Designing a minibinder for an archaeal 4VR protein

The target is a 4-vinyl reductase (4VR) domain-containing protein from a Candidatus Bathyarchaeota archaeon. Its binding site is mostly helical, with aromatic and aliphatic side chains interspersed with charged ones.

Target sequence, possibly one domain of the protein: MSEVKLSEEEWPPEKKWKATGRTRCWYMAELERAVYERFGEAGLKVIKQVWRKGAENFFLRGLKSFNIEGNDAKTFVSYFKLAQEIMGYKMEIVEASSKKAILRYHTCHFFENPDPIAAKLCSEGHFEFEKRAAELLNHKLKVKFEKLRSAGDPYCEMVVELEE

Starting minibinder, 73 residues: MSEEEAFKKLEDLLMELSEIQKNGKDDKDQKELLKKIHKLWQELISQIGEESLEKLVEMFMYFFFNFFFPFFD

The predicted pose of the binder on its target:
């Protein structure tokens, strides 16, 4: 800690931006881990509520700013693909129709290494954002993650279905 | 430092970081500021009770989402 190595090479602005996004994700996750480790389920309850508030405050704004229109499964995954790519994630749309969409997350800047706490914070905490976002966009959307990197899978896989 | 002073300092540091990012110029200053922020919130978590927990987590949620503010109106 006594010596900080400074890069002598200037990164392009896009690379700097993505590194900043990655760093913010990491610090948010580290805060959540510390909260859960000290407060347990009471901490997790707060984390869940705050991620839901995040969707309430920012999801629809994001759709508008990204010029994404619609309320179906394809629309839902389009938001997350773009938002995560802005943060430097490697994303893949596997399926994209009005009735069903599948989005793969090949990286995760919140939980880069799997462990039981990361998996719990991901599946029970962060997922509240997607659940609330679906409610805000179209109450007939059902969202689930079939695979989670934080639990040891090779990628995260979000499956979105529009119920009739 | 009191809990109130710590929250105020943390808020000030997060605002300073947001200002540096708006200018888009200096990774060195961001790195040092993030170290100060990290140290302060770790100390804050060790001191607070459940009643202040939502304030802390929500502050970081806004910090995370202000990353996107250049794209938001």
């Amino acid at each position: 800690m006594s010596e900080v190595k400074l890069s002598e090479e200037e990164w392009p602005p896009e690379k700097k931006w993505k590194a900043t996004g990655r760093t913010r994700c990491w610090y948010m996750a580290e805060l959540e881990r510390a909260v859960y480790e000290r407060f347990g389920e009471a901490g997790l309850k707060v984390i869940k509520q705050v991620w839901r508030k995040g969707a309430e405050n920012f999801f629809l704004r994001g759709l508008k700013s990204f010029n994404i229109e619609g309320n179906d499964a394809k629309t839902f995954v389009s938001y997350f693909k773009l938002a995560q790519e802005i943060m430097g994630y490697k994303m893949e749309i596997v399926e994209a129709s009005s009735k069903k969409a599948i989005l793969r997350y090949h990286t995760c800047h919140f939980f880069e290494n799997p462990d039981p706490i990361a998996a719990k914070l991901c599946s029970e905490g962060h997922f509240e954002f997607e659940k609330r976002a679906a409610e805000l966009l179209n109450h007939k959307l059902k969202v689930k993650f079939e695979k989670l990197r934080s639990a040891g899978d090779p990628y995260c896989e979000m499956v979105v279905e529009l119920e009739e | 430092m009191s809990e109130e002073e710590a929250f105020k300092k943390l808020e000030d540091l997060l605002m300073e970081l947001s200002e540096i990012q708006k200018n888009g110029k200096d990774d060195k200053d961001q790195k040092e500021l993030l170290k100060k922020i990290h140290k302060l919130w770790q100390e804050l978590i060790s001191q607070i009770g459940e009643e202040s927990l939502e304030k802390l987590v929500e502050m970081f949620m806004y910090f995370f989402f202000n990353f996107f503010f250049p794209f938001f109106d």

Every structure and binding effect here is a computed estimate, not a measurement. Each step makes two changes to the current lead, the best design so far.

Step 1. The binder's Phe65, in helix 3, rests against target Phe58 and Phe129, while its loop residue Phe71 meets target Phe66. Is the F65L/F71Y variant a weaker or stronger partner for the target? Prediction: Weaker, it appears, so the starting design stays. Leu65 touches target Met28, Trp51 and Phe58, and Tyr71 also meets Phe58. Losing the aromatic contact with Phe129 may be part of the cost.

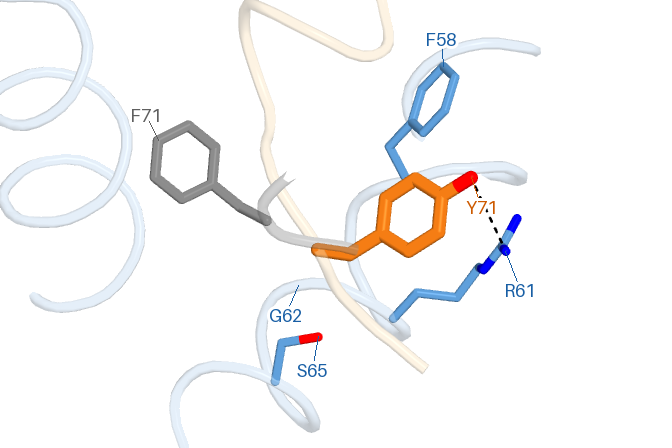
F71Y near target Phe58, Arg61 and Ser65, with the old binder laid onto the new pose, the old side chain gray, the new one orange and target residues blue. Only one of the repeated predictions is pictured each time, with dashes for its possible hydrogen bonds; the text follows the consensus of the predictions, so the two can differ.

Step 2. Binder Lys28, in helix 2, has no steady partner, whereas Phe67, in helix 3, lies against target Trp17, Thr20, Gly21 and Arg24. Could K28F/F67W weaken the interaction? Prediction: Yes, it likely does, and the pair is dropped. Phe28 makes no lasting contact, and Trp67 trades target Thr20 for Met87. Binder Phe64 and Phe72 also lose some packing, suggesting that the larger ring disturbs its neighbors.

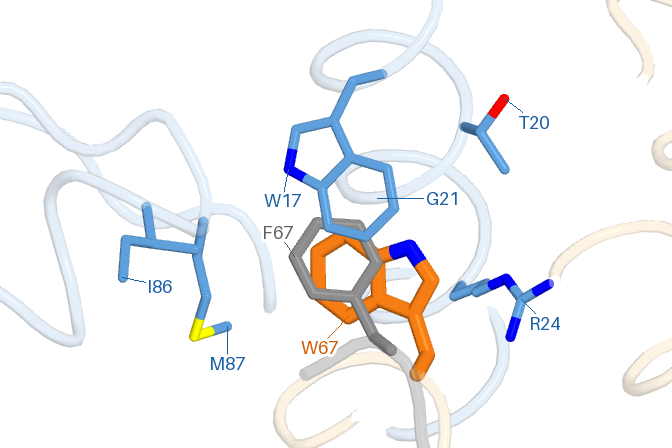
F67W among target Trp17, Thr20, Arg24 and Met87.

Step 3. Binder Lys35, in helix 2, makes no stable target contact, and Leu56, in helix 3, touches target Leu31. Does K35P/L56F bring stronger binding than the current lead? Prediction: No, binding weakens greatly, and neither change is kept. Phe56 still touches Leu31 and Pro35 finds no partner, so contacts do not explain the loss. Proline lacks a backbone amide hydrogen and may disrupt helix 2.

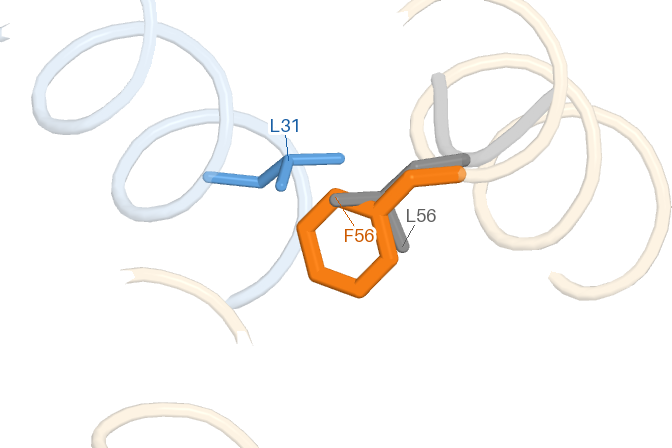
L56F beside target Leu31.

Step 4. In binder helix 3, Phe60 leans on target Leu31, while Phe63 meets target Arg24 through packing and a backbone hydrogen bond. Where does F60L/F63W belong: stronger binder, weaker binder or no change? Prediction: Weaker binder, so the current lead stands. Both positions keep their partners, and Leu60 adds target Met28. However, binder Trp41, Tyr62 and Phe64 lose contacts, perhaps because the reshaped surface fits less well overall.

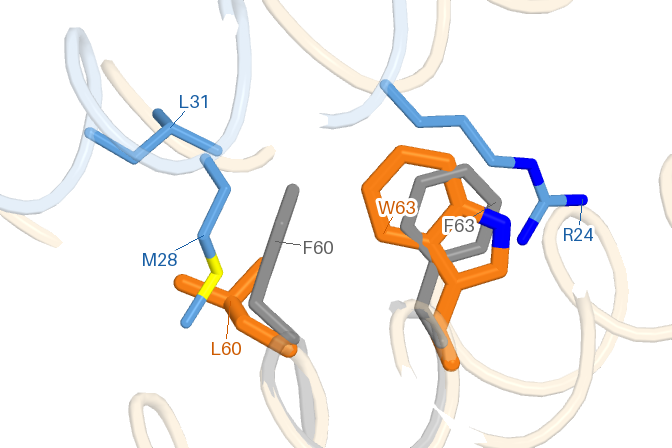
F60L/F63W with target Arg24, Met28 and Leu31.

Step 5. Binder Gln47, in helix 2, lacks a steady partner, while Phe65 sits against target Phe58 and Phe129. Is Q47R/F65H a weaker or stronger partner? Prediction: Weaker, it appears, and it is set aside. Arg47 only grazes target Arg38, and His65 keeps Phe58 but loses Phe129. A smaller, more polar ring probably suits this greasy patch less well.

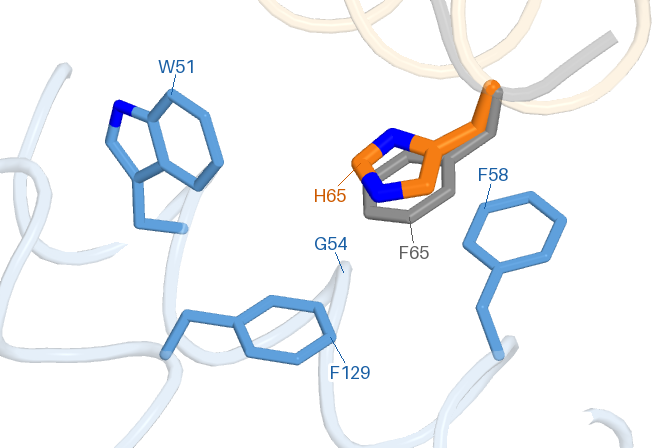
F65H near target Trp51, Phe58 and Phe129.

Step 6. In binder helix 3, Leu53 nestles against target Val35, Phe39 and Val46, and Met61 against target Met28, Val50, Trp51 and Gly54. Could L53W/M61E weaken the interaction? Prediction: Yes, likely by a lot, so both are discarded. The binder shifts, with Trp53 on target Ala42 and Val46, and Glu61 forming a salt bridge to target Lys53. That bridge seems a poor trade for methionine's nonpolar packing, though tryptophan's bulk may also hurt.

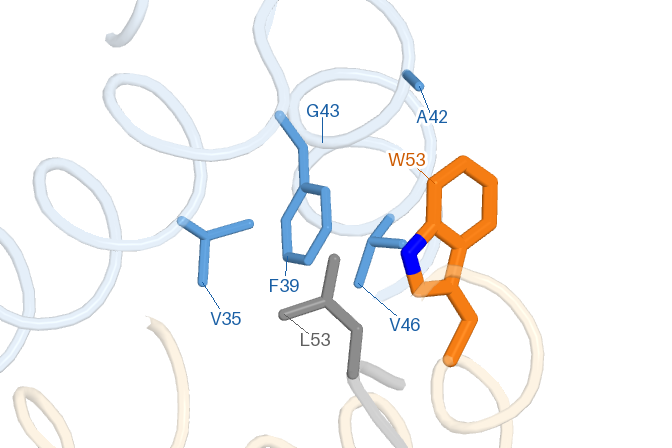
L53W among target Val35, Phe39, Ala42 and Val46.

Step 7. Binder Glu58, in helix 3, touches target Val50 and forms a salt bridge with target Lys53, while Phe63 engages target Arg24. Does E58M/F63Y strengthen binding? Prediction: No, it roughly matches the current lead, which stays. Met58 lies against Val50 and Lys53 without the bridge, and Tyr63 touches Arg24 without the backbone hydrogen bond. These polar links may be dispensable when the packing remains.

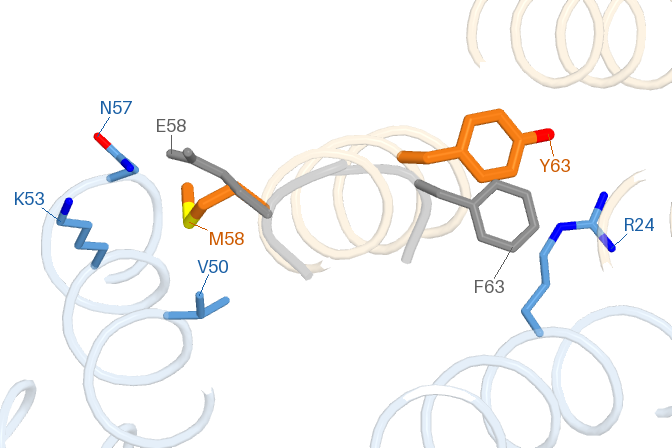
E58M/F63Y with target Arg24, Val50 and Lys53.

Step 8. At opposite ends of binder helix 3, Glu50 rests on target Phe39 and Pro70 has no regular partner. Is E50D/P70A best filed under stronger binder, weaker binder or no change? Prediction: Weaker binder, and it is dropped. The shorter Asp50 hardly reaches Phe39, and Ala70 makes no steady contact. The binder's aromatic residues near position 70 also rearrange, so either end could be responsible.

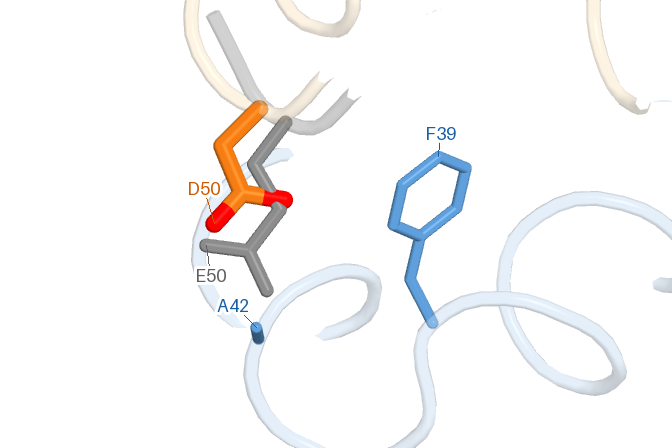
E50D beside target Phe39 and Ala42.

Step 9. Just past the binder's Pro70, its loop residue Phe72 spreads across target Phe58, Arg61, Gly62, Ser65 and Phe66. Is P70L/F72N a weaker or stronger partner? Prediction: Stronger, it appears, and this becomes the current lead. Leu70 brushes target Thr20 and Arg24, while Asn72 has no lasting contact. Binder Met61 trades target Met28 for Phe58, and Phe71 gains target Thr20. Contacts alone do not explain the gain, but replacing proline may let the helix end settle better.

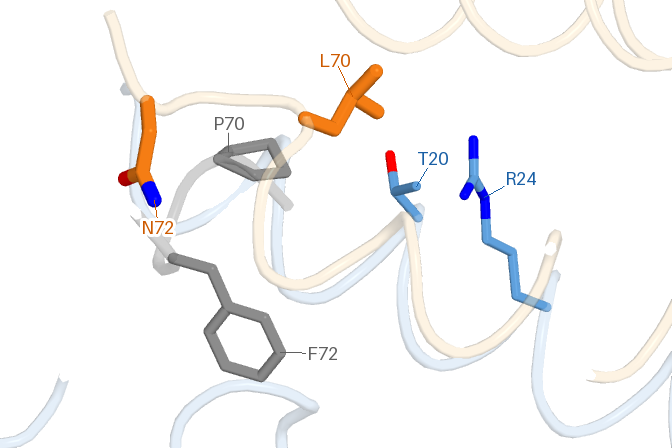
P70L/F72N with target Thr20 and Arg24, the old binder laid onto the new pose.

Step 10. Gly49, in the binder loop before helix 3, skims target Phe39, and Met61 now meets target Val50, Gly54 and Phe58. Could G49P/M61L weaken the interaction? Prediction: Unlikely; it should stay similar, and the current lead is retained. Pro49 has no steady partner, while Leu61 fits against target Met28, Val50 and Trp51. Leucine seems a reasonable nonpolar substitute here.

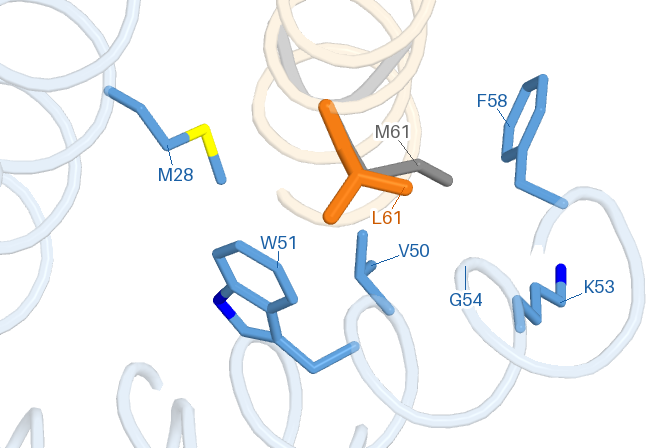
M61L among target Met28, Val50, Trp51 and Phe58.

Step 11. Binder Ser46, in helix 2, lightly touches target Arg38, while Phe65 sits among target Trp51, Phe58 and Phe129. Does S46D/F65A bring stronger binding? Prediction: No, binding weakens, and the pair is left behind. Asp46 still only grazes Arg38, Ala65 retains just Phe58, and the binder shifts. Alanine is probably too small to fill the space between these rings.

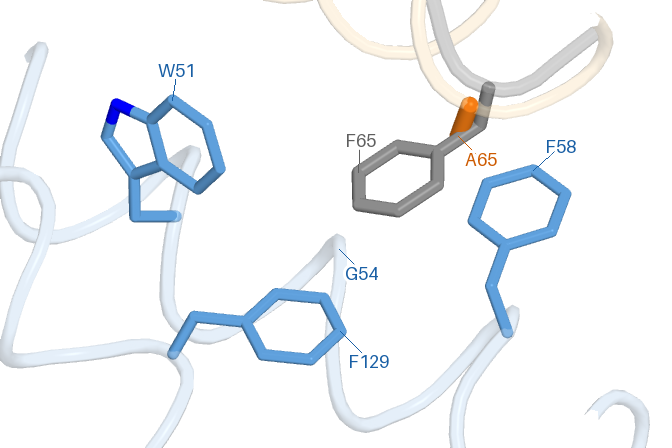
F65A near target Trp51, Phe58 and Phe129.

Step 12. Binder Ile45, in helix 2, contacts target Ala34 and Arg38, with a backbone hydrogen bond to the latter. Met61 lies against target Val50, Gly54 and Phe58. Which bin fits I45L/M61R: stronger binder, weaker binder or no change? Prediction: A much weaker binder, so neither is kept. Leu45 preserves the hydrogen bond and touches target Ala34, Val35 and Phe39, but Arg61 keeps only Val50. The binder moves, and its Ser18 and Gln21 lose hydrogen bonds to target Arg24. As in step 6, charge at position 61 is a plausible culprit.

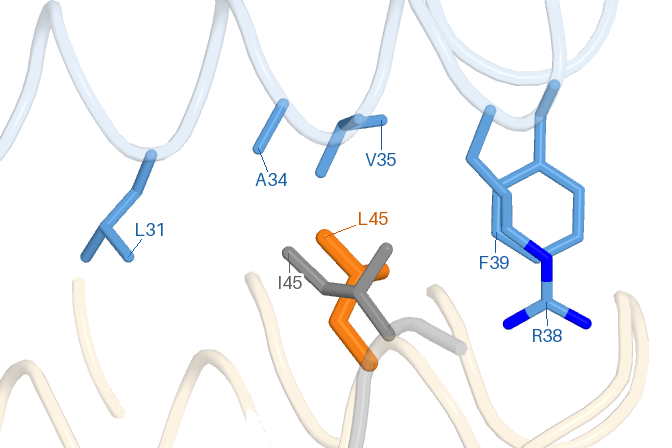
I45L among target Ala34, Val35, Arg38 and Phe39.

Step 13. Binder Gln21, in helix 1, touches target Thr20 and hydrogen-bonds to target Arg24, while Glu50 rests on target Phe39. Is Q21E/E50I a weaker or stronger partner? Prediction: Apparently neither, so the current lead holds. Glu21 forms a salt bridge with Arg24, and Ile50 adds target Ala42 and Val46. The new contacts bring no clear benefit, perhaps because pulling a charge out of water offsets them.

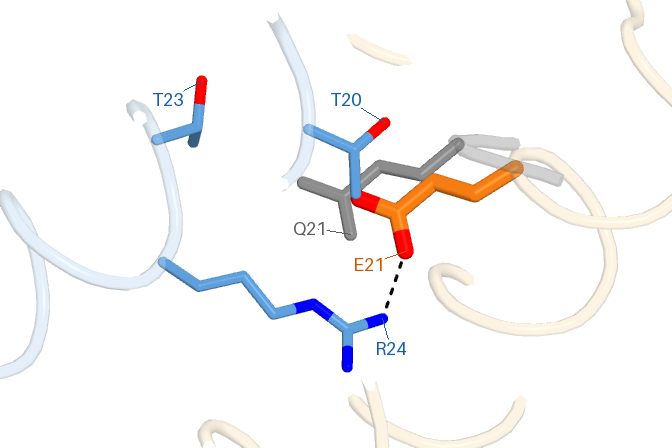
Q21E beside target Thr20, Thr23 and Arg24.

Step 14. In binder helix 2, Trp41 covers target Glu30, Leu31 and Ala34, and Gln47 has no stable contact. Could W41M/Q47T weaken the interaction? Prediction: Unlikely; it should strengthen it, and both changes join the current lead. Met41 keeps Glu30 and Leu31, and Thr47 brushes target Arg38. Binder His38 now meets target Trp26 and hydrogen-bonds to Glu30, while Met61 regains target Met28. Slimmer, flexible methionine may let helix 2 seat better, though its effect is not isolated.

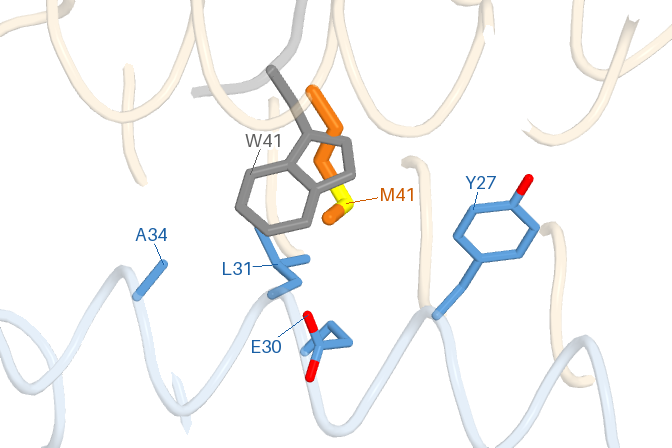
W41M with target Tyr27, Glu30, Leu31 and Ala34.

Step 15. Binder Leu34, in helix 2, meets target Tyr27 through packing and a backbone hydrogen bond, and Phe71 now rests on target Trp17. Does L34Q/F71Y bring stronger binding? Prediction: No, binding is about level with the current lead, which remains. Gln34 and Tyr71 preserve those contacts, suggesting that both positions tolerate some polarity.

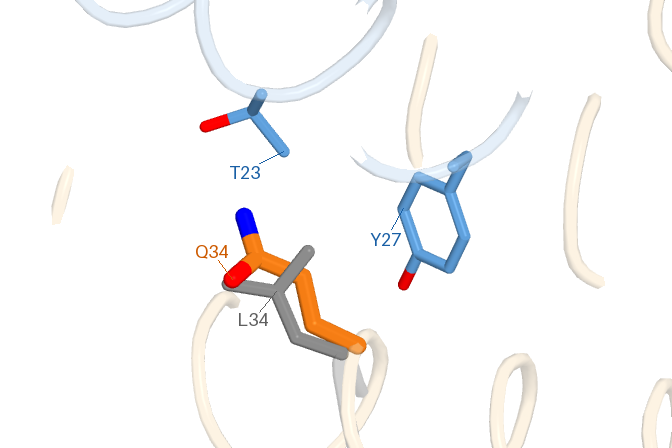
L34Q beside target Thr23 and Tyr27.

Step 16. Binder Met61 contacts target Met28, Val50, Trp51 and Gly54, and Phe71 touches target Trp17. Does M61Q/F71Y count as a stronger binder, a weaker binder or no change? Prediction: No appreciable change, and the pair is not adopted. Gln61 keeps Met28 and Val50 and hydrogen-bonds to the Val50 backbone, while Tyr71 adds target Ile86. That bond may compensate for placing a neutral polar group in nonpolar surroundings.

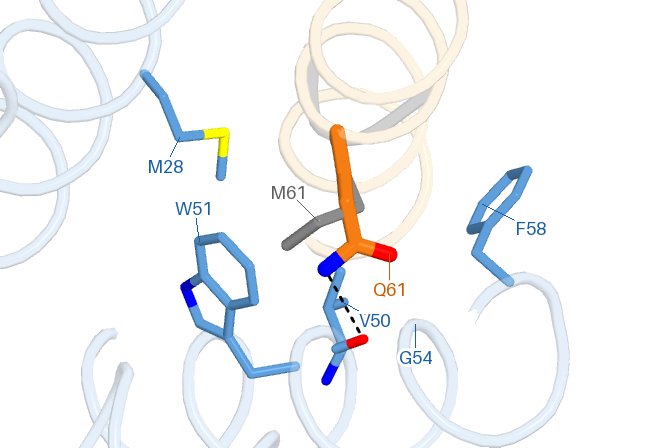
M61Q among target Met28, Val50, Trp51 and Gly54.

The best design comes from step 14 and carries W41M/Q47T/P70L/F72N. It is predicted to bind far better than the start, with a confidently modelled interface.

Final sequence: MSEEEAFKKLEDLLMELSEIQKNGKDDKDQKELLKKIHKLMQELISTIGEESLEKLVEMFMYFFFNFFFLFND

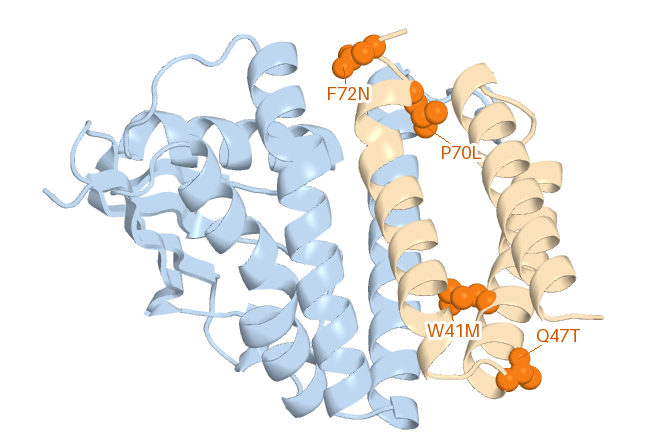
The final complex, with the target pale blue, the binder pale orange and side chains that differ from the start as orange spheres.

What does this target want? The predictions favor a largely hydrophobic face on binder helix 3. Its Leu53, Leu56, Val57 and Phe60 cover the target patch around Leu31 and Val46, while its Phe64, Phe67 and Phe68 gather around target Met87. Position 65 seems to want phenylalanine, since every pair containing leucine, histidine or alanine there fares worse. Position 61 appears to need an uncharged, medium-sized side chain: methionine, leucine or glutamine.

Around that core, the favored binder has methionine at 41 with threonine at 47, and leucine at 70 with asparagine at 72. It also makes polar links to target Arg24, Glu30, Arg38 and Lys53. Because the changes come in pairs, individual roles remain inferences. With that caution, the predictions favor avoiding charge at binder position 61, proline within helix 2, and tryptophan at the already packed positions 53, 63 and 67.